# Interface mutations in a minibinder against phosphoglycerate mutase

The binder covers a largely hydrophobic, helical surface of phosphoglycerate mutase from *Bacillus weihaiensis*, bordered by arginines and lysines. It is a 64-residue minibinder that lays two helices across this patch. All structures and binding effects described here are computational predictions, not measurements.

Target sequence: MEISFIRHGRSTWTNQHKITASELRTWILQYDQSGIITEAPVPVASKTKAIKASLLVTSDLLRSISSATHLSGRAPDVAEGLFREVEIPAPPTLFNRIRLRPGTWLILMRIAWLFGYSNHCESKVAATKRAIAAAELLVEFAEEHQSITLIGHGIFNKLIAKELLKRGWQNEKKHSTKHWACVSYVRRSE

Starting binder sequence: MSADEELAEELRRARSEFTRALERLERRGGHGEGDREEIERFRRFARIIDRVYRRFLEEHEARR

Predicted structure:
Amino acid sequence: MEISFIRHGRSTWTNQHKITASELRTWILQYDQSGIITEAPVPVASKTKAIKASLLVTSDLLRSISSATHLSGRAPDVAEGLFREVEIPAPPTLFNRIRLRPGTWLILMRIAWLFGYSNHCESKVAATKRAIAAAELLVEFAEEHQSITLIGHGIFNKLIAKELLKRGWQNEKKHSTKHWACVSYVRRSE
Amino acid sequence: MSADEELAEELRRARSEFTRALERLERRGGHGEGDREEIERFRRFARIIDRVYRRFLEEHEARR
Repeated sequence: MEISFIRHGRSTWTNQHKITASELRTWILQYDQSGIITEAPVPVASKTKAIKASLLVTSDLLRSISSATHLSGRAPDVAEGLFREVEIPAPPTLFNRIRLRPGTWLILMRIAWLFGYSNHCESKVAATKRAIAAAELLVEFAEEHQSITLIGHGIFNKLIAKELLKRGWQNEKKHSTKHWACVSYVRRSE
Repeated sequence: MSADEELAEELRRARSEFTRALERLERRGGHGEGDREEIERFRRFARIIDRVYRRFLEEHEARR
């Protein structure tokens, strides 16, 4: 049995005009509604894995779905919110006095989240529970279909992979966070 | 550019931009007691960002 993780391609949503903390949510909604840049080369190994997958899985976010279609030429077999990227907490209203590029907001809020800040978003504990549920579902898919490929998201894919390792799955390559990078986990069928 | 080099650059830009924005806010004046408490919370967060950046650089250096 094999479960492969691929990180989606780069987003077409590239607006970097400075915004306030309160404008970040709207920026993220546009990001979530945007597809991927298709002109960049895709690693052959990642394309091959997606084409050969018995079950092709994505989140329900357009960048994930579009990436699966771009790699394989077909729609995903499963597209579920369960596989979404970890959420970005809402910045405190104190930060409405400053304007920063959206990329800067994302970095700041992910760091805050790592230190336990979860304003209007799932906590680290909640994200771990979701990763457990996602890992269990992917294992069920692998038991039925043998070869699963998830075209997912950088942080959440790593959280799922951690849960697979706890369940006796093994990988031969270091997990990469590059767009399109593929990492596979294997376990014997029983 | 590697994924680690890309992330390092993003962290550097985020740290620098936030620090400059906070400095501009502090220089504008007109700070009451509530404003001073808010500015101190911003300073604490800025120190956390700096620590994350420094730790990332140390880990990146150690890998080489």

Each variant is made from the incumbent, the best design so far, and compared with it. Residues belong to the binder unless assigned to the target.

## R13A, A14L and F42Q

If R13A, A14L and F42Q are made together, predicted binding falls sharply. In the incumbent, R13 grazes target R101, A14 sits against target T104 and I107, and F42 meets target L94 and F95. The variant cannot be placed reliably, so its contacts are unknown. Leucine may crowd position 14, and glutamine may be too polar for position 42, but the effects cannot be separated.

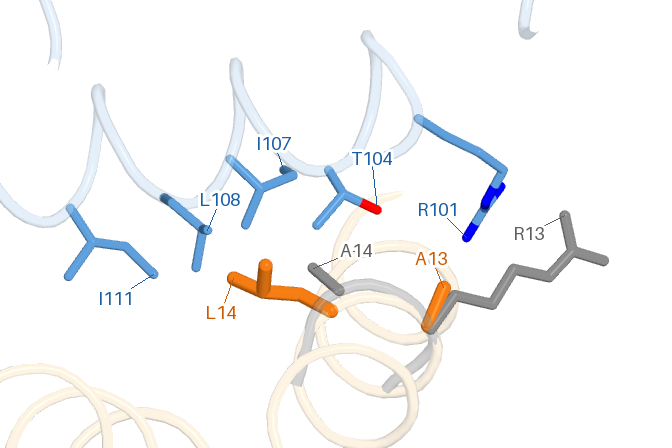
A14L and R13A, overlaid on the earlier pose, with old side chains gray, new ones orange and target R101, T104, I107, L108 and I111 blue. In every panel, a dashed line is a polar contact in that particular model; some don't hold up in repeat predictions, and the text doesn't count them.

## D35E and H60I

With D35E and H60I, binding rises in the model. On helix 2, E35 keeps the salt bridge to target R97 and also rests against that residue, plausibly through its extra methylene. Loop position 60 makes no lasting contact before or after. Neither mutation is isolated, and both are carried forward.

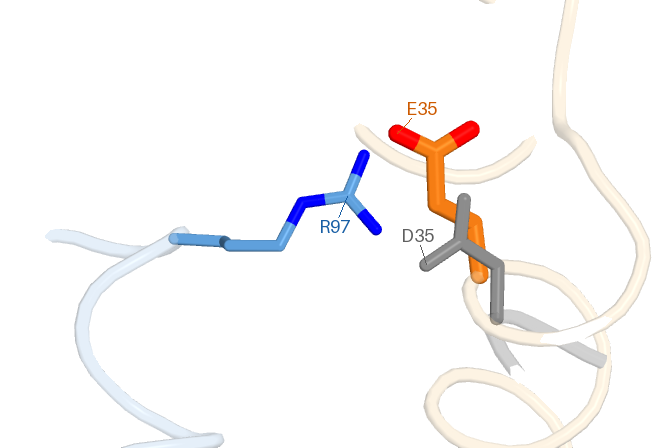
D35E beside target R97.

## H31L

The predicted consequence of H31L is stronger binding. In the loop between the helices, histidine brushes target R97, whereas leucine brushes both target L94 and R97. The binder shifts, bringing L11 onto target I107 and F18 onto target F95 and L100. M1 loses a backbone hydrogen bond to target K178, and E35 and E38 lose their packing against target R97 and L94, respectively. The gain may owe more to this repositioning than to leucine's own light contacts. H31L is retained.

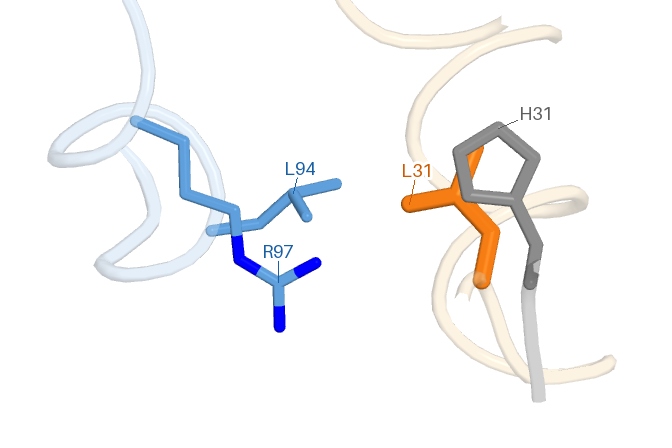
H31L near target L94 and R97, with the old binder overlaid on the new pose.

## L22I, A46V and I48S

Under L22I, A46V and I48S, computed binding is essentially unaffected. Position 22 still meets target F95, and position 46 still skims target L108. Serine at 48 keeps target F115 but gives up target I111, which I49 picks up as V52 moves from it to target L114. F18 loses target L100. Neighboring side chains seem to compensate for one another, and the incumbent stands.

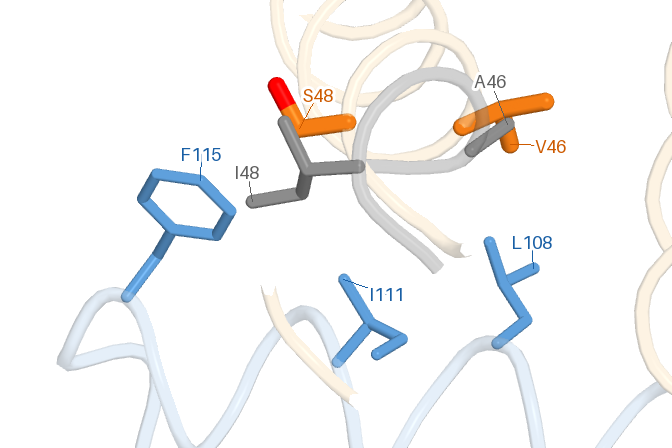
I48S and A46V with target L108, I111 and F115.

## F45L, F56W and A62R

The modelled interaction between the target and the F45L/F56W/A62R variant is little changed. Leucine covers target I111, A112 and F115 as F45 does, suggesting that a ring is dispensable here. W56 adds target W113 to its contacts with target L114 and I155, R62 just reaches target L165, and E61 gains a salt bridge to target K158. The added contacts bring no clear advantage, and the mutations are not kept.

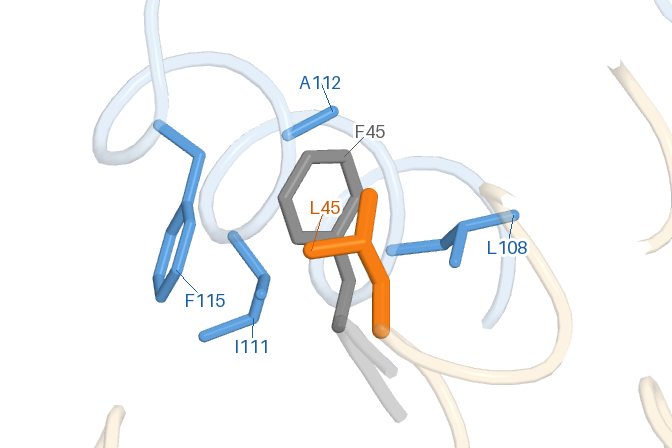
F45L with target L108, I111, A112 and F115.

## E38M

E38M is predicted to be neutral for binding. Glutamate and methionine both lie against target P92, so this contact probably depends on the side chain's carbon stem more than on its charge. E38 stays.

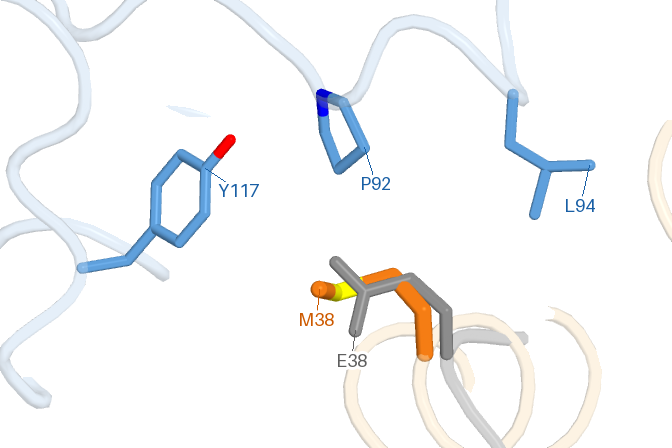
E38M with target P92, L94 and Y117.

## E59A

If E59A is introduced, expected binding stays about level. Neither residue holds a contact from this loop position. Packing appears elsewhere (E10 with target I107, I60 with target L159, E61 with target H175) without evident benefit, and the incumbent remains.

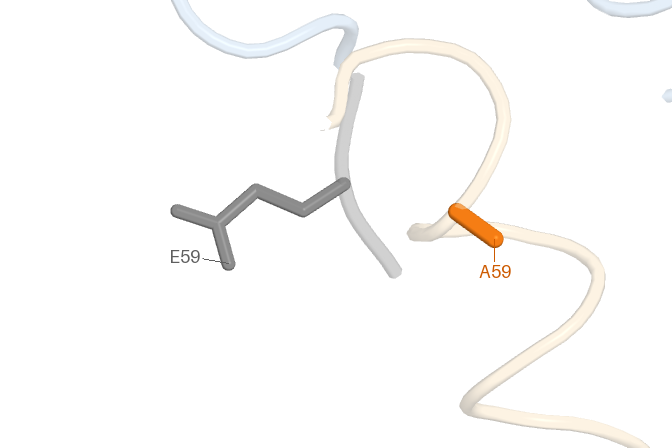
E59A, with the old binder overlaid on the new pose and no target residue close enough to draw.

## F18V, R28M and E58W

With F18V, R28M and E58W, modelled binding increases. F18 spans target F95, I98, L100 and L108, whereas valine retains only target L108, and L25 gains target F95. M28 trades a hydrogen bond to the backbone of target R97 for a glancing contact. W58 lightly touches target K158 and T177, where glutamate has no stable partner.

These contacts do not readily explain the gain, although a smaller residue at 18 might let helix 1 settle better. All three mutations enter the incumbent, with no individual credit.

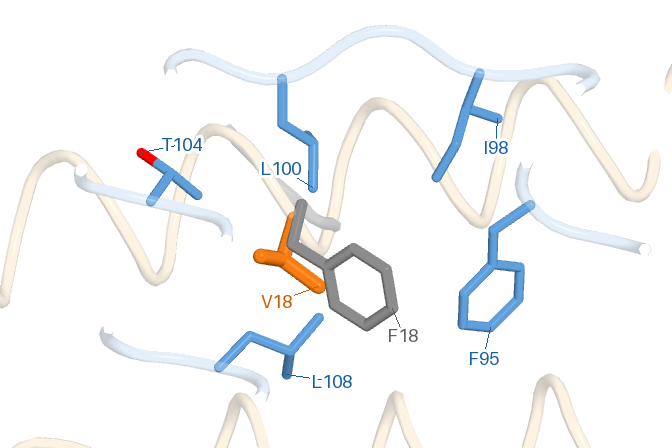
F18V with target F95, I98, L100, T104 and L108.

## F42M and L57M

The computed consequence of F42M and L57M is weaker binding. In this incumbent, F42 nestles among target P92, F95, L108, M109, A112 and Y117, of which methionine keeps only F95 and L108. Position 57 loses target L114. The binder moves, and although E38 gains target F95, V52 leaves target I111 and F115, and Y53 loses its packing on target I107. A flexible chain probably fills the pocket around position 42 less well than a broad ring, though L57M may contribute. Both are discarded.

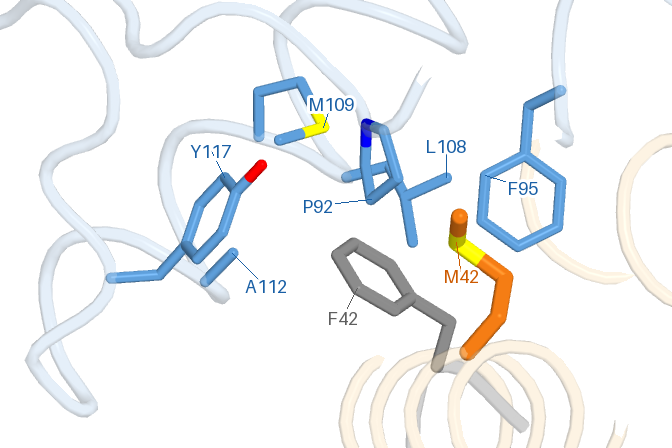
F42M with target P92, F95, L108, M109, A112 and Y117.

## W58Q

Under W58Q, predicted binding is much the same. Glutamine gives up the faint contacts with target K158 and T177. As the pose adjusts, M28 gains target R97 and I49 gains target L108, while E17 loses target L100 and V52 loses target I111 and F115. Tryptophan thus seems inessential to the earlier gain, but it stays in the incumbent.

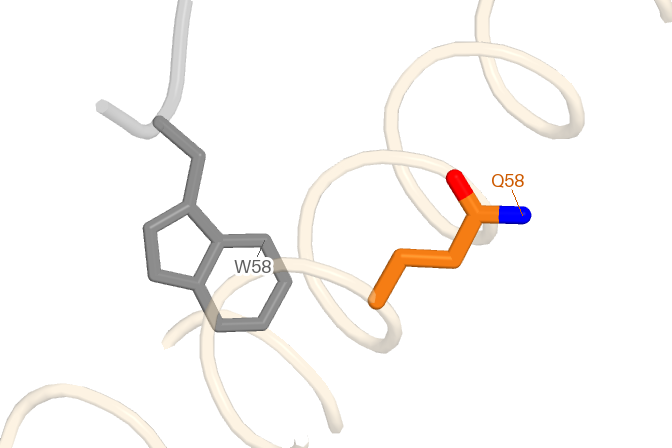
W58Q, with the old binder overlaid on the new pose and no target residue within drawing range.

## E17A, R41N and Y53W

The predicted interaction with the E17A/R41N/Y53W variant suffers greatly. E17 lies against target L100, R101 and T104, forming a salt bridge with that arginine and hydrogen bonds to its backbone and to the threonine. Alanine only grazes target L100 and T104. Y53 contacts target I107 and I111 and hydrogen-bonds to the former's backbone, whereas W53 holds no contact. N41 loses a slight touch on target F115 and Y117.

The binder also shifts, gaining contact between M28 and target R97 but separating E10 from target R101 and L22 from target F95. Loss of polar anchoring at 17, 53 or both is a likely cause. The variant is dropped.

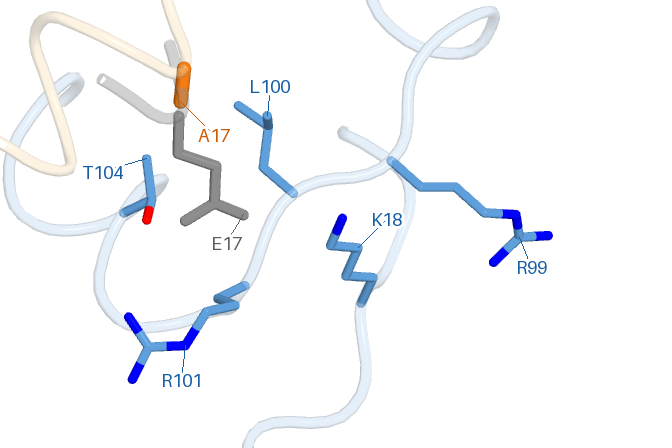
E17A with target K18, R99, L100, R101 and T104.

## L57A

L57A is roughly neutral for computed binding. Leucine's contact with target L114 gives way to a backbone hydrogen bond with target T177, which E59 also acquires. V52 loses target F115, but W58 moves onto target L114 and I155, perhaps standing in for the leucine. L57 is kept.

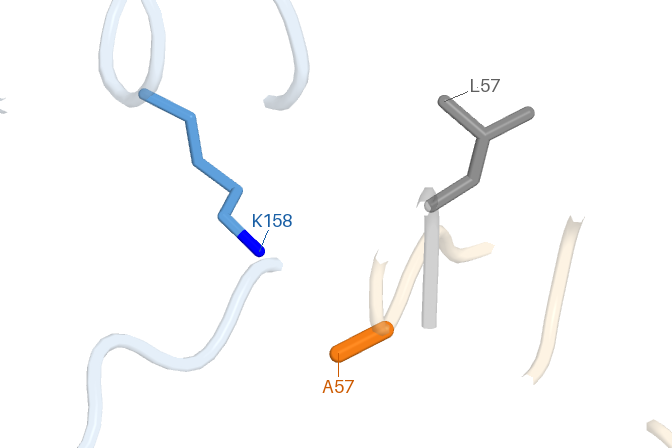
L57A near target K158, with the old binder overlaid on the new pose.

## L25I and I60G

If L25I and I60G are made, predicted binding hardly moves. Isoleucine at 25 keeps target F95 and I98 but loses target L94 and R97. Glycine at 60 exchanges packing on target K158 and H175 for passing contact with target S176 and T177, while R13 settles against target R101. The lost contacts appear dispensable or compensated, and the incumbent is unchanged.

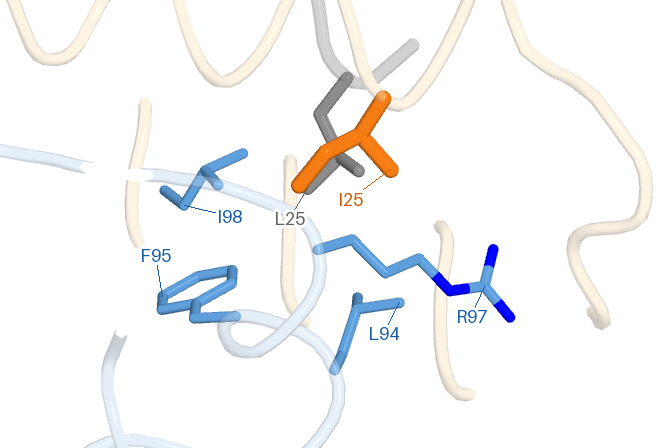
L25I with target L94, F95, R97 and I98.

## L7M and R41L

With L7M and R41L, binding holds steady in the model. Position 7 has no persistent partner in either form, and L41 loses only arginine's marginal contact with target F115 and Y117. R63 gains target L165. Both mutated sites seem peripheral, and neither change is adopted.

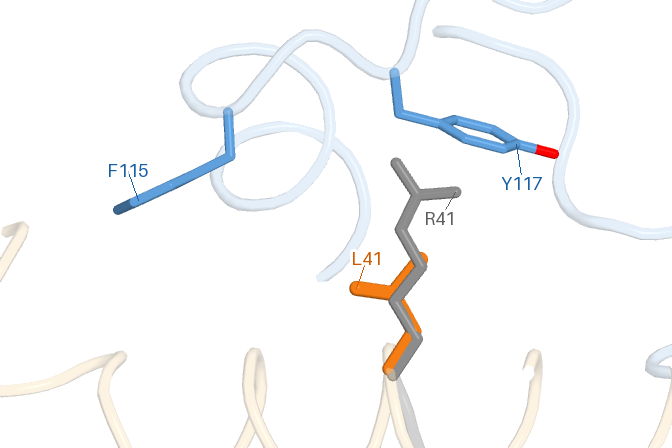
R41L with target F115 and Y117.

## F42R and W58E

The expected consequence of F42R and W58E is much weaker binding. No dependable pose emerges. Arginine would put a charge in the hydrophobic pocket that F42 fills, while glutamate replaces a residue that only skims target K158 and T177. The tolerance of W58Q points to F42R as the likelier cause, without proving it. The incumbent stands.

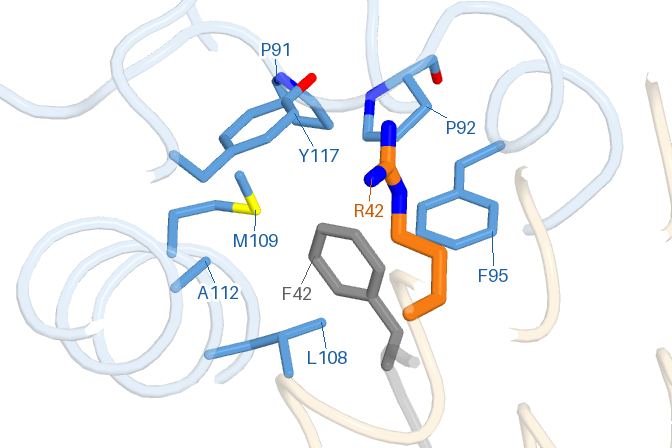
F42R, overlaid on the earlier pose, with target P91, P92, F95, L108, M109, A112 and Y117.

## E17R and F42M

Under E17R and F42M, predicted binding is far worse. The variant's placement is too uncertain to assign contacts. E17R would turn the salt bridge with target R101 into a meeting of positive charges, and F42M again removes the ring. The loss exceeds that of F42M with L57M, suggesting that the charge reversal adds damage. Neither mutation is kept.

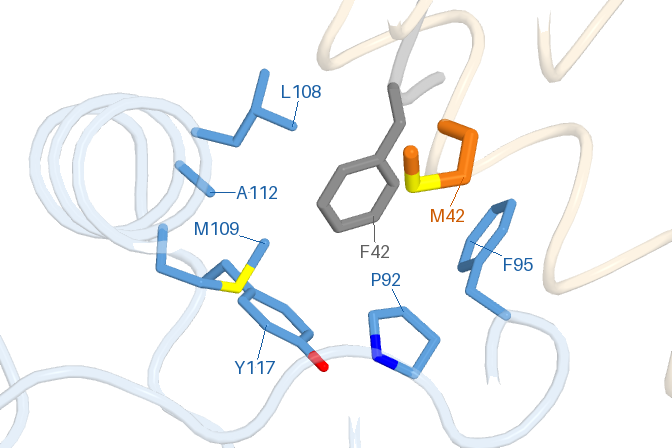
F42M amid target P92, F95, L108, M109, A112 and Y117.

## E59D

The computed interaction with the E59D variant is largely unaffected. Glutamate now brushes target K158 and K174, while the shorter aspartate makes no lasting contact. As with E59A, this side chain appears to matter little, and E59 remains.

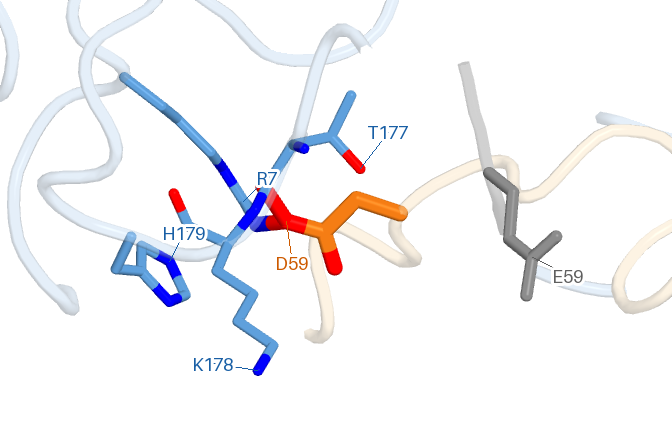
E59D with target R7, T177, K178 and H179, the old binder overlaid on the new pose.

## F18V, R28M, H31L, D35E, E58W and H60I combined

The best design carries these six mutations. It is predicted to bind far better than the starting binder, and its interface is modelled with confidence.

Final binder sequence: MSADEELAEELRRARSEVTRALERLERMGGLGEGEREEIERFRRFARIIDRVYRRFLWEIEARR

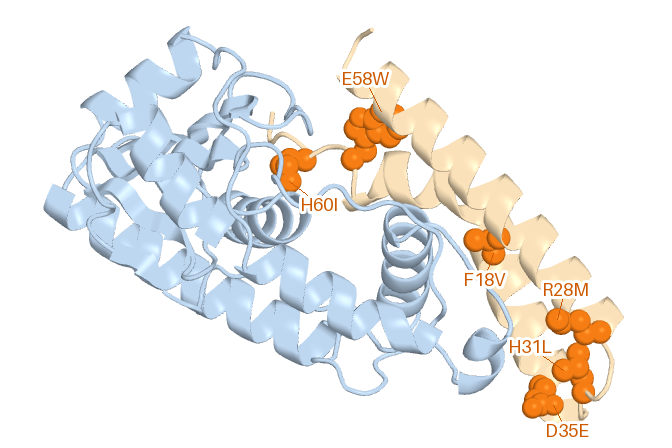
The final complex, with the target pale blue, the binder pale orange and side chains that differ from the start as orange spheres.

## What the predictions favor

The predictions favor a broad hydrophobic face secured by a few polar contacts. Phenylalanine at 42 fills the pocket around target F95, L108 and A112. Glutamate at 17 engages target R101 and T104, and tyrosine at 53 hydrogen-bonds to the backbone of target I107. Every variant replacing one of these fares worse, although always alongside other mutations.

Around them, the favored design has small side chains at 14 and 18, leucine at loop position 31, and nonpolar residues at 22 and 25 against target F95 and at 45, 48 and 52 against target I111 and F115. Positions 22, 25, 38, 45, 48 and 57 to 60 tolerate some change, and extra contacts near the binder's C-terminus do not reliably help. The changes to avoid are a polar, charged or slimmer residue at 42, removal or reversal of the charge at 17 and, more tentatively, added bulk at 14 or 53.